Side-chain substitutions in an antibody against a Treponema regulator

The target was a transcriptional regulator from Treponema that contains an XRE-family helix-turn-helix domain. The site combined helical surfaces with an adjoining loop, and the binder was an antibody Fv.

Target sequence: MEETMGDRIARLMKAKNLSQKEFAQAIESTEASVSRYLSNAREPGAKVLVKIANVLGVTVDEIVGKEDESDFSAEFPRIKLLLARNSKIITNEQKKEIINALLTDSTEDSGETF

Starting antibody: VH: QVQLQQSGPRLVRPSQTLSLTCAISGDSVSNSKVLWSWIRQSPSRGLEWLGRTYWNKKWINDYAVSVKSRITVNPDTSRNQFTLQLNSVTPEDTALYYCARTTSSPGAFDIWGQGTLVTVSS VL: QSALTQPASVSGSPGQSITISCTGTSSEMGNDDGVSWYQQHPDKAPKVLLYEVSKRASGVSSRFSGSKSGNTASLTISGLQAEDQADYHCSSESTKEPAVFGGGTKLTVL

This is the structural model for those sequences.
């Protein structure tokens, strides 16, 4: 319907005057993989997305086109509820691990296993 | 739940065209986040990806080099299915044929049809 | 001739761990996230176990794990069970085709 991820990558590549060959080299990939990304036959994995964003001078969010604070906004209330319900049984060490996880910027995917 | 149901003849004579159909339920053949493939399996060659069709603003087809001159994969949006046509078959094309779905992420074949054993002989 | 090399067979006893290798050339295995693994029981269609090297498909036991180093990917099955007896196939995204497969490995549980 709208601009796809492949379209956004192609547009940004043109803005930077990068050929597919130059772009593939810059993201440490192959022209075959780039062609697949541009045709939406394959979405880049998280590591490749970071390289693409860096080469194109944009954020990962600008490439994926997500407007979804909702990848966390739906989960935040559930996390709060779980912590409240289990506050008496969570050990201090577990609290430290949870706090460290929250303070460490996470680049992990949505946590979905497929 | 997404399911793929295969149909087509089990015996094909040499030089004829092998035609198989894969009917889709629980998803759309025009879903822009998925790709529709044919894969075959034989004792001598194992699993072989043959080709695919998918929707990205238009229908796009990709075919394996080994069969590119003989293969066509077509979507049918009105029946929500896709087909395999393999021309000029020989006994070397005898195999168990599968249709399969891939999502563009994560890029694995996550749904498979039941398989159709096709024998090519006189 | 399959594009990717797997051992033809492996065996193990219940409770043990086994590893199945999958090796190709750099053109066959160069996409670091391109490896998938499939389990196939007799007379059944393959079923995806792992994708993107190490991610488990929905409903797949944590006994199945995957890794990749250079052009070799590995599937490890821990706590081997009788129902793990099956054929195992690797696949990889290659420069020529979106999927190339290994020759398959028959796992026997003794």
């Amino acid at each position: 319907m709208e601009e796809t991820m492949g379209d956004r990558i192609a547009r940004l590549m043109k803005a930077k005057n990068l050929s597919q060959k130059e772009f593939a080299q810059a993201i440490e990939s192959t022209e075959a993989s780039v062609s697949r990304y541009l045709s939406n036959a394959r979405e880049p994995g998280a590591k490749v997305l970071v390289k693409i964003a860096n080469v194109l001078g944009v954020t990962v969010d600008e490439i994926v086109g997500k407007e979804d604070e909702s990848d966390f906004s739906a989960e935040f209330p559930r996390i709060k509820l779980l912590l409240a319900r289990n506050s008496k049984i969570i050990t201090n060490e577990q609290k430290k691990e949870i706090i460290n996880a929250l303070l460490t910027d996470s680049t992990e995917d949505s946590g979905e296993t497929f | 739940q997404v399911q793929l149901q295969q149909s087509g003849p089990r015996l094909v004579r040499p030089s004829q065209t092998l035609s198989l159909t894969c009917a889709i339920s629980g998803d759309s053949v025009s879903n822009s986040k998925v790709l529709w493939s044919w894969i075959r399996q034989s004792p001598s060659r194992g699993l072989e990806w043959l080709g695919r069709t998918y929707w990205n603003k238009k229908w796009i087809n990709d075919y394996a080099v080994s069969v590119k001159s003989r293969i066509t994969v077509n979507p049918d949006t009105s029946r929500n299915q896709f087909t395999l046509q393999l021309n000029s078959v020989t006994p070397e094309d005898t195999a168990l044929y599968y249709c399969a779905r891939t999502t563009s992420s994560p890029g694995a074949f996550d749904i498979w049809g039941q398989g159709t054993l096709v024998t090519v002989s006189s | 001739q399959s594009a990717l090399t797997q051992p033809a067979s492996v065996s193990g006893s219940p409770g043990q761990s086994i590893t199945i290798s999958c090796t190709g050339t750099s053109s066959e295995m160069g996409n670091d996230d391109g490896v998938s693994w499939y389990q196939q029981h007799p007379d059944k269609a393959p079923k995806v176990l792992l994708y993107e090297v190490s991610k488990r498909a929905s409903g797949v036991s944590s006994r199945f794990s995957g890794s990749k180093s250079g052009n070799t990917a590995s599937l490890t099955i821990s706590g081997l069970q009788a129902e793990d007896q099956a054929d195992y196939h690797c696949s990889s995204e290659s420069t020529k085709e979106p999927a190339v497969f290994g020759g398959g490995t028959k796992l026997t549980v003794l």

Numbering runs sequentially along each chain; antibody residues are marked VH or VL, and unmarked residues belong to the target. All the structures and binding effects described here came from computation rather than measurement.

At the start, VH lay against the target from S39 to E43, with salt bridges from VH K33 to E43 and from VH K57 to D7. VL met T30, R36 and R42.

Step one combined VH S104Y with VL D33Q, and the variant ranked lower than the start. VH S104, in CDR-H3, had shared a backbone hydrogen bond with E43, while the backbone of VL D33, in CDR-L1, had bonded to R42. The variant could not be placed reliably, so the cause remained unclear and the start was retained.

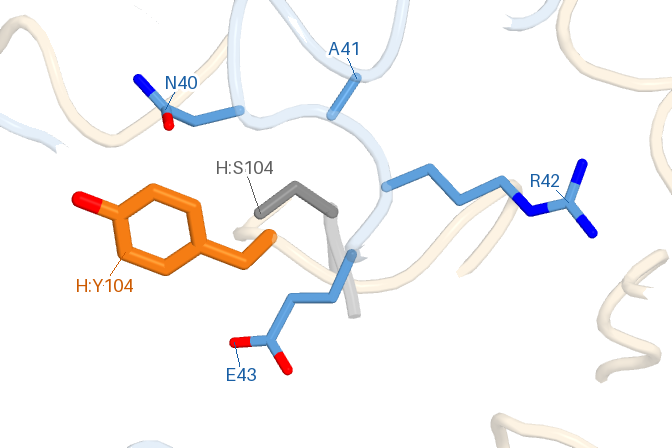
VH S104Y beside N40, A41, R42 and E43, with the old side chain gray, the new one orange and target residues blue. Throughout, dashed lines are the polar contacts of just the one model drawn; the text goes by what most predictions agree on, which may be fewer bonds.

Step two, VH S104N, brought a large predicted gain. In a shifted pose, asparagine preserved the E43 backbone bond, hydrogen-bonded to both the backbone and side chain of N40, and rested against R42 and E43. Its backbone also bonded to R42, although VH N56 lost a bond to N40. An amide reaches farther than serine's hydroxyl and offers separate donor and acceptor groups, which probably suited this loop. This became the best design so far.

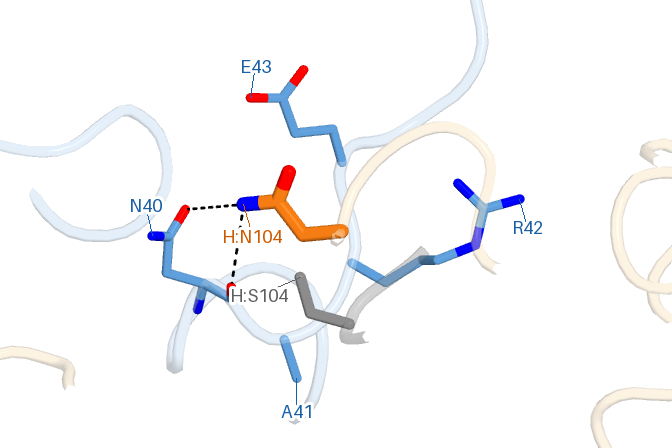
VH S104N with N40, A41, R42 and E43.

With VL S54Q/T95S in step three, computed binding went down. VL position 54, in CDR-L2, made no lasting contact either way. In CDR-L3, VL T95 had grazed T30, A32 and R36; serine, a methyl group smaller, no longer reached T30. The backbone bond from VH N104 to R42 also disappeared. Neither substitution could be blamed alone, and both were dropped.

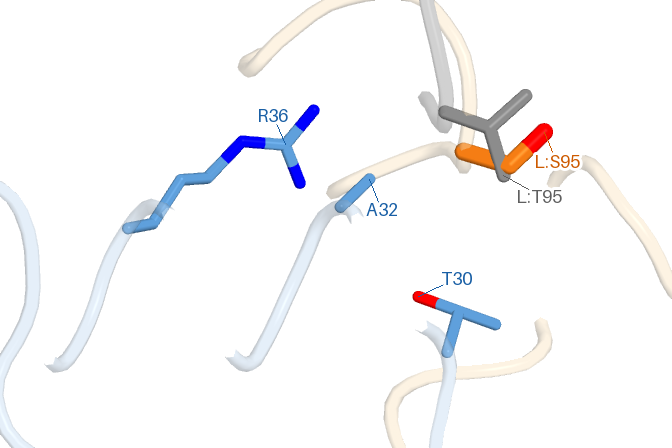
VL T95S near T30, A32 and R36.

Step four paired VH S105Y with VL D33E, and the predicted effect was positive. The pose moved, and the longer glutamate kept its backbone bond to R42 while adding hydrogen bonds to Y37 and the G45 backbone, plus contact with V48. In CDR-H3, serine had leaned on E43, whereas tyrosine only skimmed R42 through G45. Elsewhere, VL gained contacts with T30, S33 and R42, but VL E52 lost its salt bridge to R42. Both substitutions were carried forward.

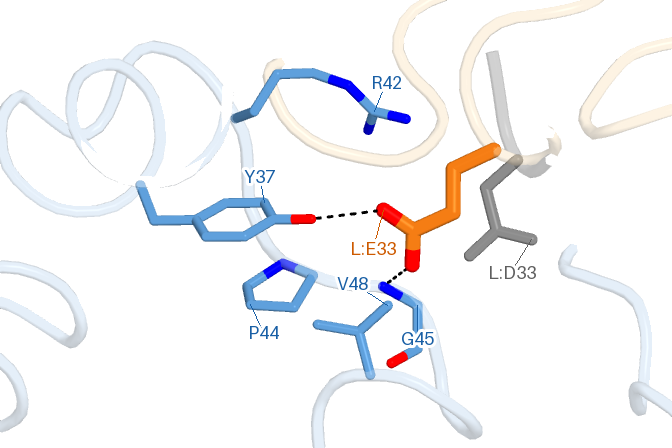
VL D33E with Y37, R42, G45 and V48, the old binder overlaid on the new pose.

VL G30A/E97D, in step five, ranked higher. The CDR-L1 glycine had lacked a stable contact; alanine, with its added methyl, nestled against T30 and bonded through its backbone to S33. In CDR-L3, the aspartate merely brushed R36, giving up glutamate's backbone bond, while VL P98 settled against that arginine. VL E33 gained contacts with G45 and V48 but lost its bond to Y37, and VL N31 lost one to S33. The pair joined the best design so far.

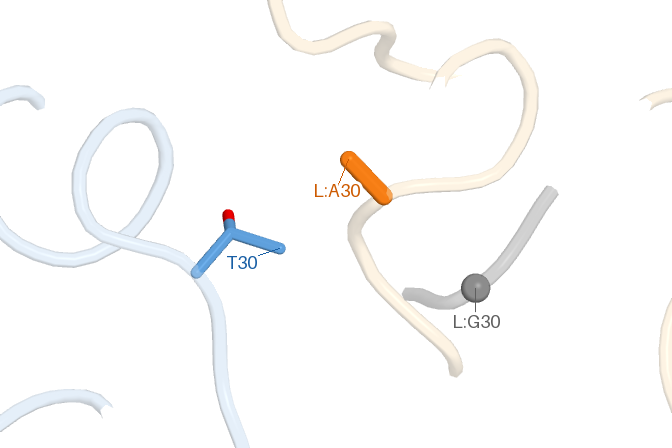
VL G30A beside T30, the old binder overlaid on the new pose.

Step six, VH N31K, left computed binding essentially unchanged. Neither residue at this CDR-H1 position held on to the target, which may explain the indifference. Nearby, VH K33 gained a salt bridge to E67 and VH S32 lost a backbone bond to N40. The lysine was not adopted.

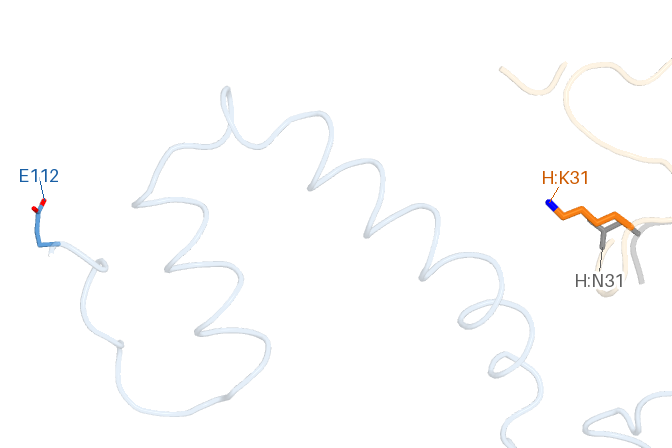
VH N31K shown with target E112.

In step seven, VH N104T with VL K96E produced a large predicted loss. Threonine retained only the E43 backbone bond, losing the N40 bonds and the packing against R42 and E43. VL position 96, in CDR-L3, touched R36 lightly with either charge. The missing amide therefore seemed the likelier cause, though it was not isolated, and the pair was discarded.

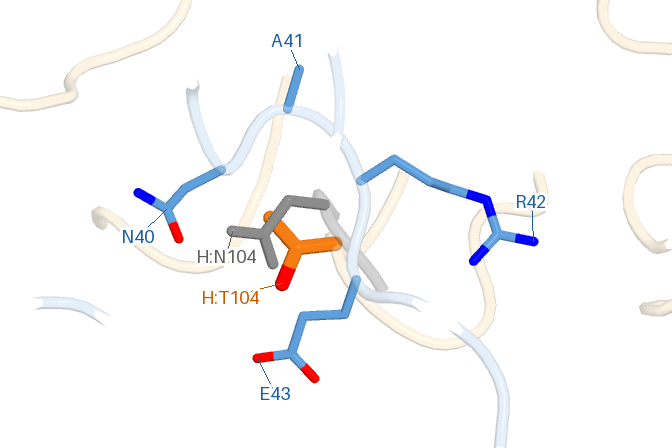
VH N104T with N40, A41, R42 and E43.

Step eight introduced VH D27Y and VL S94Q, and ranked far lower. VH position 27, in CDR-H1, had no regular partner before or after. In CDR-L3, glutamine exchanged serine's backbone bond to R36 for a bond to S33. The pose shifted and VL E33 lost contacts with R42, G45 and V48, perhaps because the longer side chain displaced VL. Neither was kept.

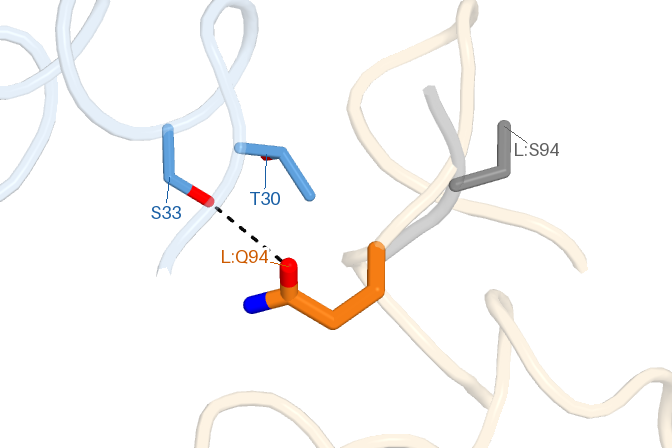
VL S94Q near T30 and S33, the old binder overlaid on the new pose.

Step nine was the reversion VH Y105S, and its predicted effect was negative. Serine sat against E43 again, and the VL E52 salt bridge to R42 returned. This single substitution showed that tyrosine contributed, although its glancing contacts did not explain how. Tyrosine stayed.

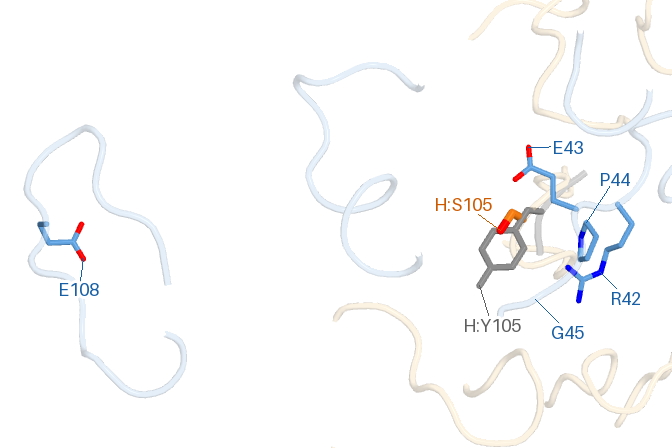
VH Y105S with R42, E43, P44 and G45.

Computed binding fell sharply in step ten, with VH K57A. This CDR-H2 lysine had lain against M1 and formed a salt bridge with D7. Alanine has neither the reach nor the charge, a plausible reason why no dependable pose emerged. Lysine was retained.

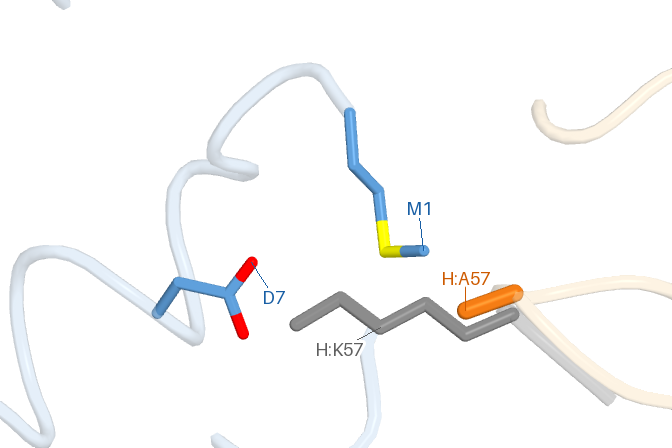
VH K57A near M1 and D7, the variant overlaid on the earlier pose.

Step eleven, VH Y105H with VL N31Q, gave a large predicted loss. Both positions had made only light contacts; now histidine pressed on E43, and the CDR-L1 glutamine hydrogen-bonded to S33 and Y37. However, VL E33 lost its backbone bond to R42 and its hold on V48. The new contacts may have cost more valuable ones, and the pair was set aside.

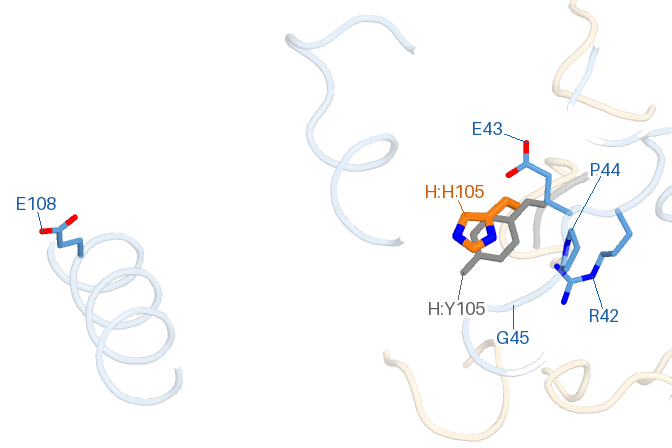
VH Y105H with R42, E43, P44 and G45.

For VL Y51T/E52H in step twelve, the predicted effect was about neutral. VL position 51, in the framework, made no persistent contact in either form. In CDR-L2, glutamate had skimmed G45 and A46, whereas histidine hydrogen-bonded to R42. New VL bonds to Y37 possibly offset contacts lost at A32, R42 and V48. The best design so far stood.

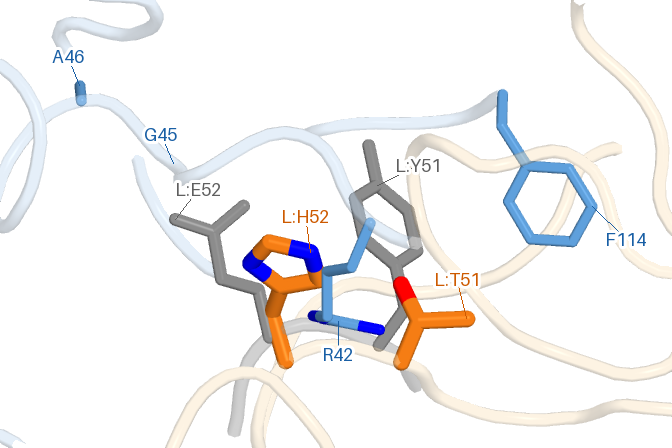
VL Y51T/E52H with R42, G45, A46 and F114.

Step thirteen, VH R52Q/Y105E, ranked much lower. VH R52, in CDR-H2, had sat close to the like-charged R36, so removing it might have eased repulsion. Yet glutamate put a negative charge where tyrosine had brushed the acidic E43. With no trustworthy pose, the two effects could not be separated, and both substitutions were rejected.

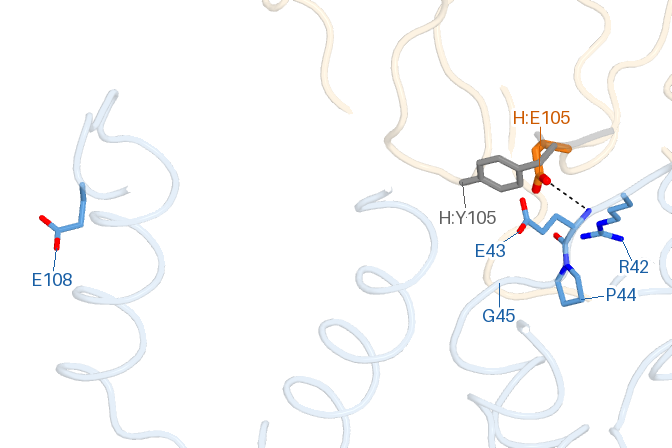
VH Y105E with R42, E43, P44 and G45.

In step fourteen, VH R52K with VL A30S sent computed binding steeply down. Lysine preserved the positive charge that had lain near R36, and serine added a hydroxyl where alanine had met T30 and S33. The complex was too uncertain to interpret, and the pair was dropped. Both variants lacking VH R52 had fared badly, suggesting a role for arginine, but each carried a second substitution.

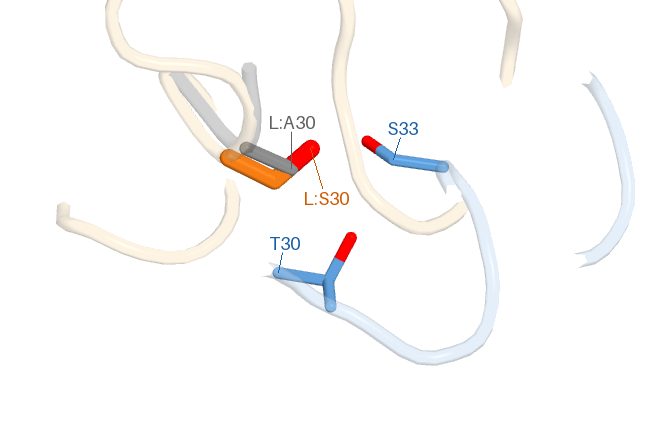
VL A30S near T30 and S33, the variant overlaid on the earlier pose.

The predicted effect of step fifteen, VL E93Y, was strongly negative. This CDR-L3 glutamate had rested against R42 and formed a salt bridge with it. A bulky, neutral ring presumably could not replace that pairing, and no reliable placement was found. Glutamate remained.

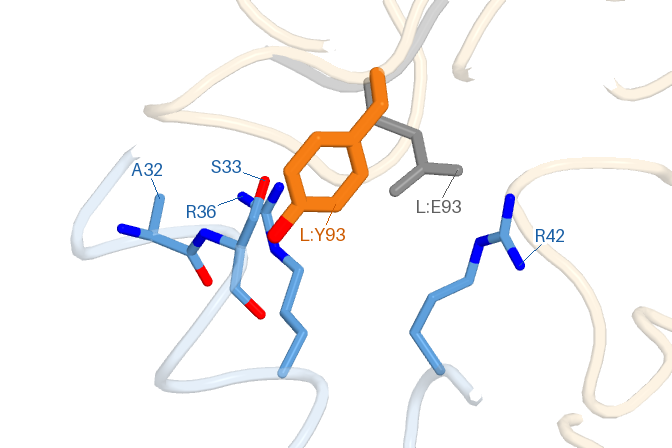
VL E93Y with A32, S33, R36 and R42, the variant overlaid on the earlier pose.

Step sixteen, VH D27S/N104F, ranked far lower. VH D27 had made no sustained contact, whereas VH N104 had engaged N40, R42 and E43. A phenyl ring cannot reproduce an amide's hydrogen bonds, a likely explanation, though the paired substitution and an unresolved pose left it unproven. Neither was adopted.

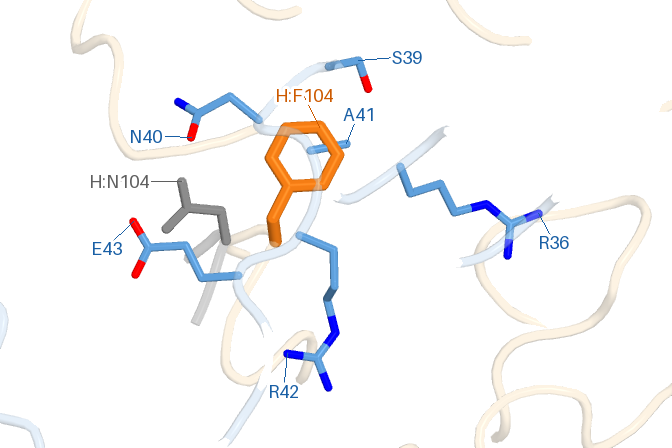
VH N104F with R36 and S39 through E43, the variant overlaid on the earlier pose.

The best design overall was the one from step five, carrying VH S104N/S105Y and VL G30A/D33E/E97D. It ranked far higher than the start, and its interface was predicted with confidence.

Final antibody: VH: QVQLQQSGPRLVRPSQTLSLTCAISGDSVSNSKVLWSWIRQSPSRGLEWLGRTYWNKKWINDYAVSVKSRITVNPDTSRNQFTLQLNSVTPEDTALYYCARTTNYPGAFDIWGQGTLVTVSS VL: QSALTQPASVSGSPGQSITISCTGTSSEMANDEGVSWYQQHPDKAPKVLLYEVSKRASGVSSRFSGSKSGNTASLTISGLQAEDQADYHCSSESTKDPAVFGGGTKLTVL

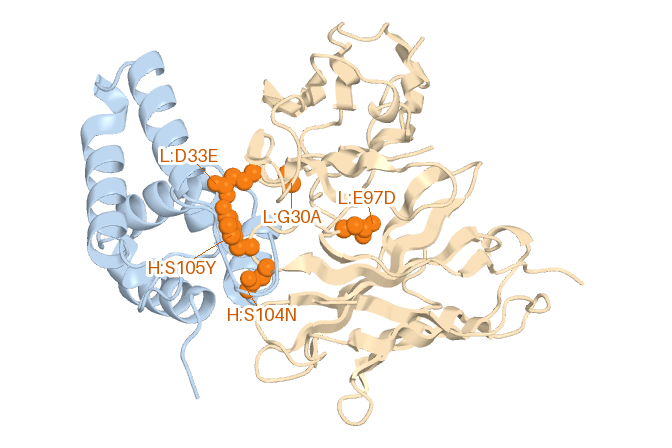
The final complex, with the target pale blue, the binder pale orange and side chains that differ from the start as orange spheres.

What, then, did this target want? The predictions favored a polar grip on the loop from N40 to E43, with asparagine at VH 104 offering its amide to N40. They favored complementary charges too: lysine at VH 57 for D7 and glutamate at VL 93 for R42. Tyrosine at VH 105 outranked serine for reasons the contacts left open. Glutamate at VL 33, reaching G45 and V48, and a small nonpolar alanine at VL 30, against T30, each belonged to a favorable pair of substitutions.

The predictions argued against removing those salt bridges. Less directly, because the substitutions came in pairs, they argued against threonine or aromatic rings at VH 104, replacing VH R52, and longer side chains at VL 31 or VL 94, where new hydrogen bonds came with a loss of contacts at VL E33.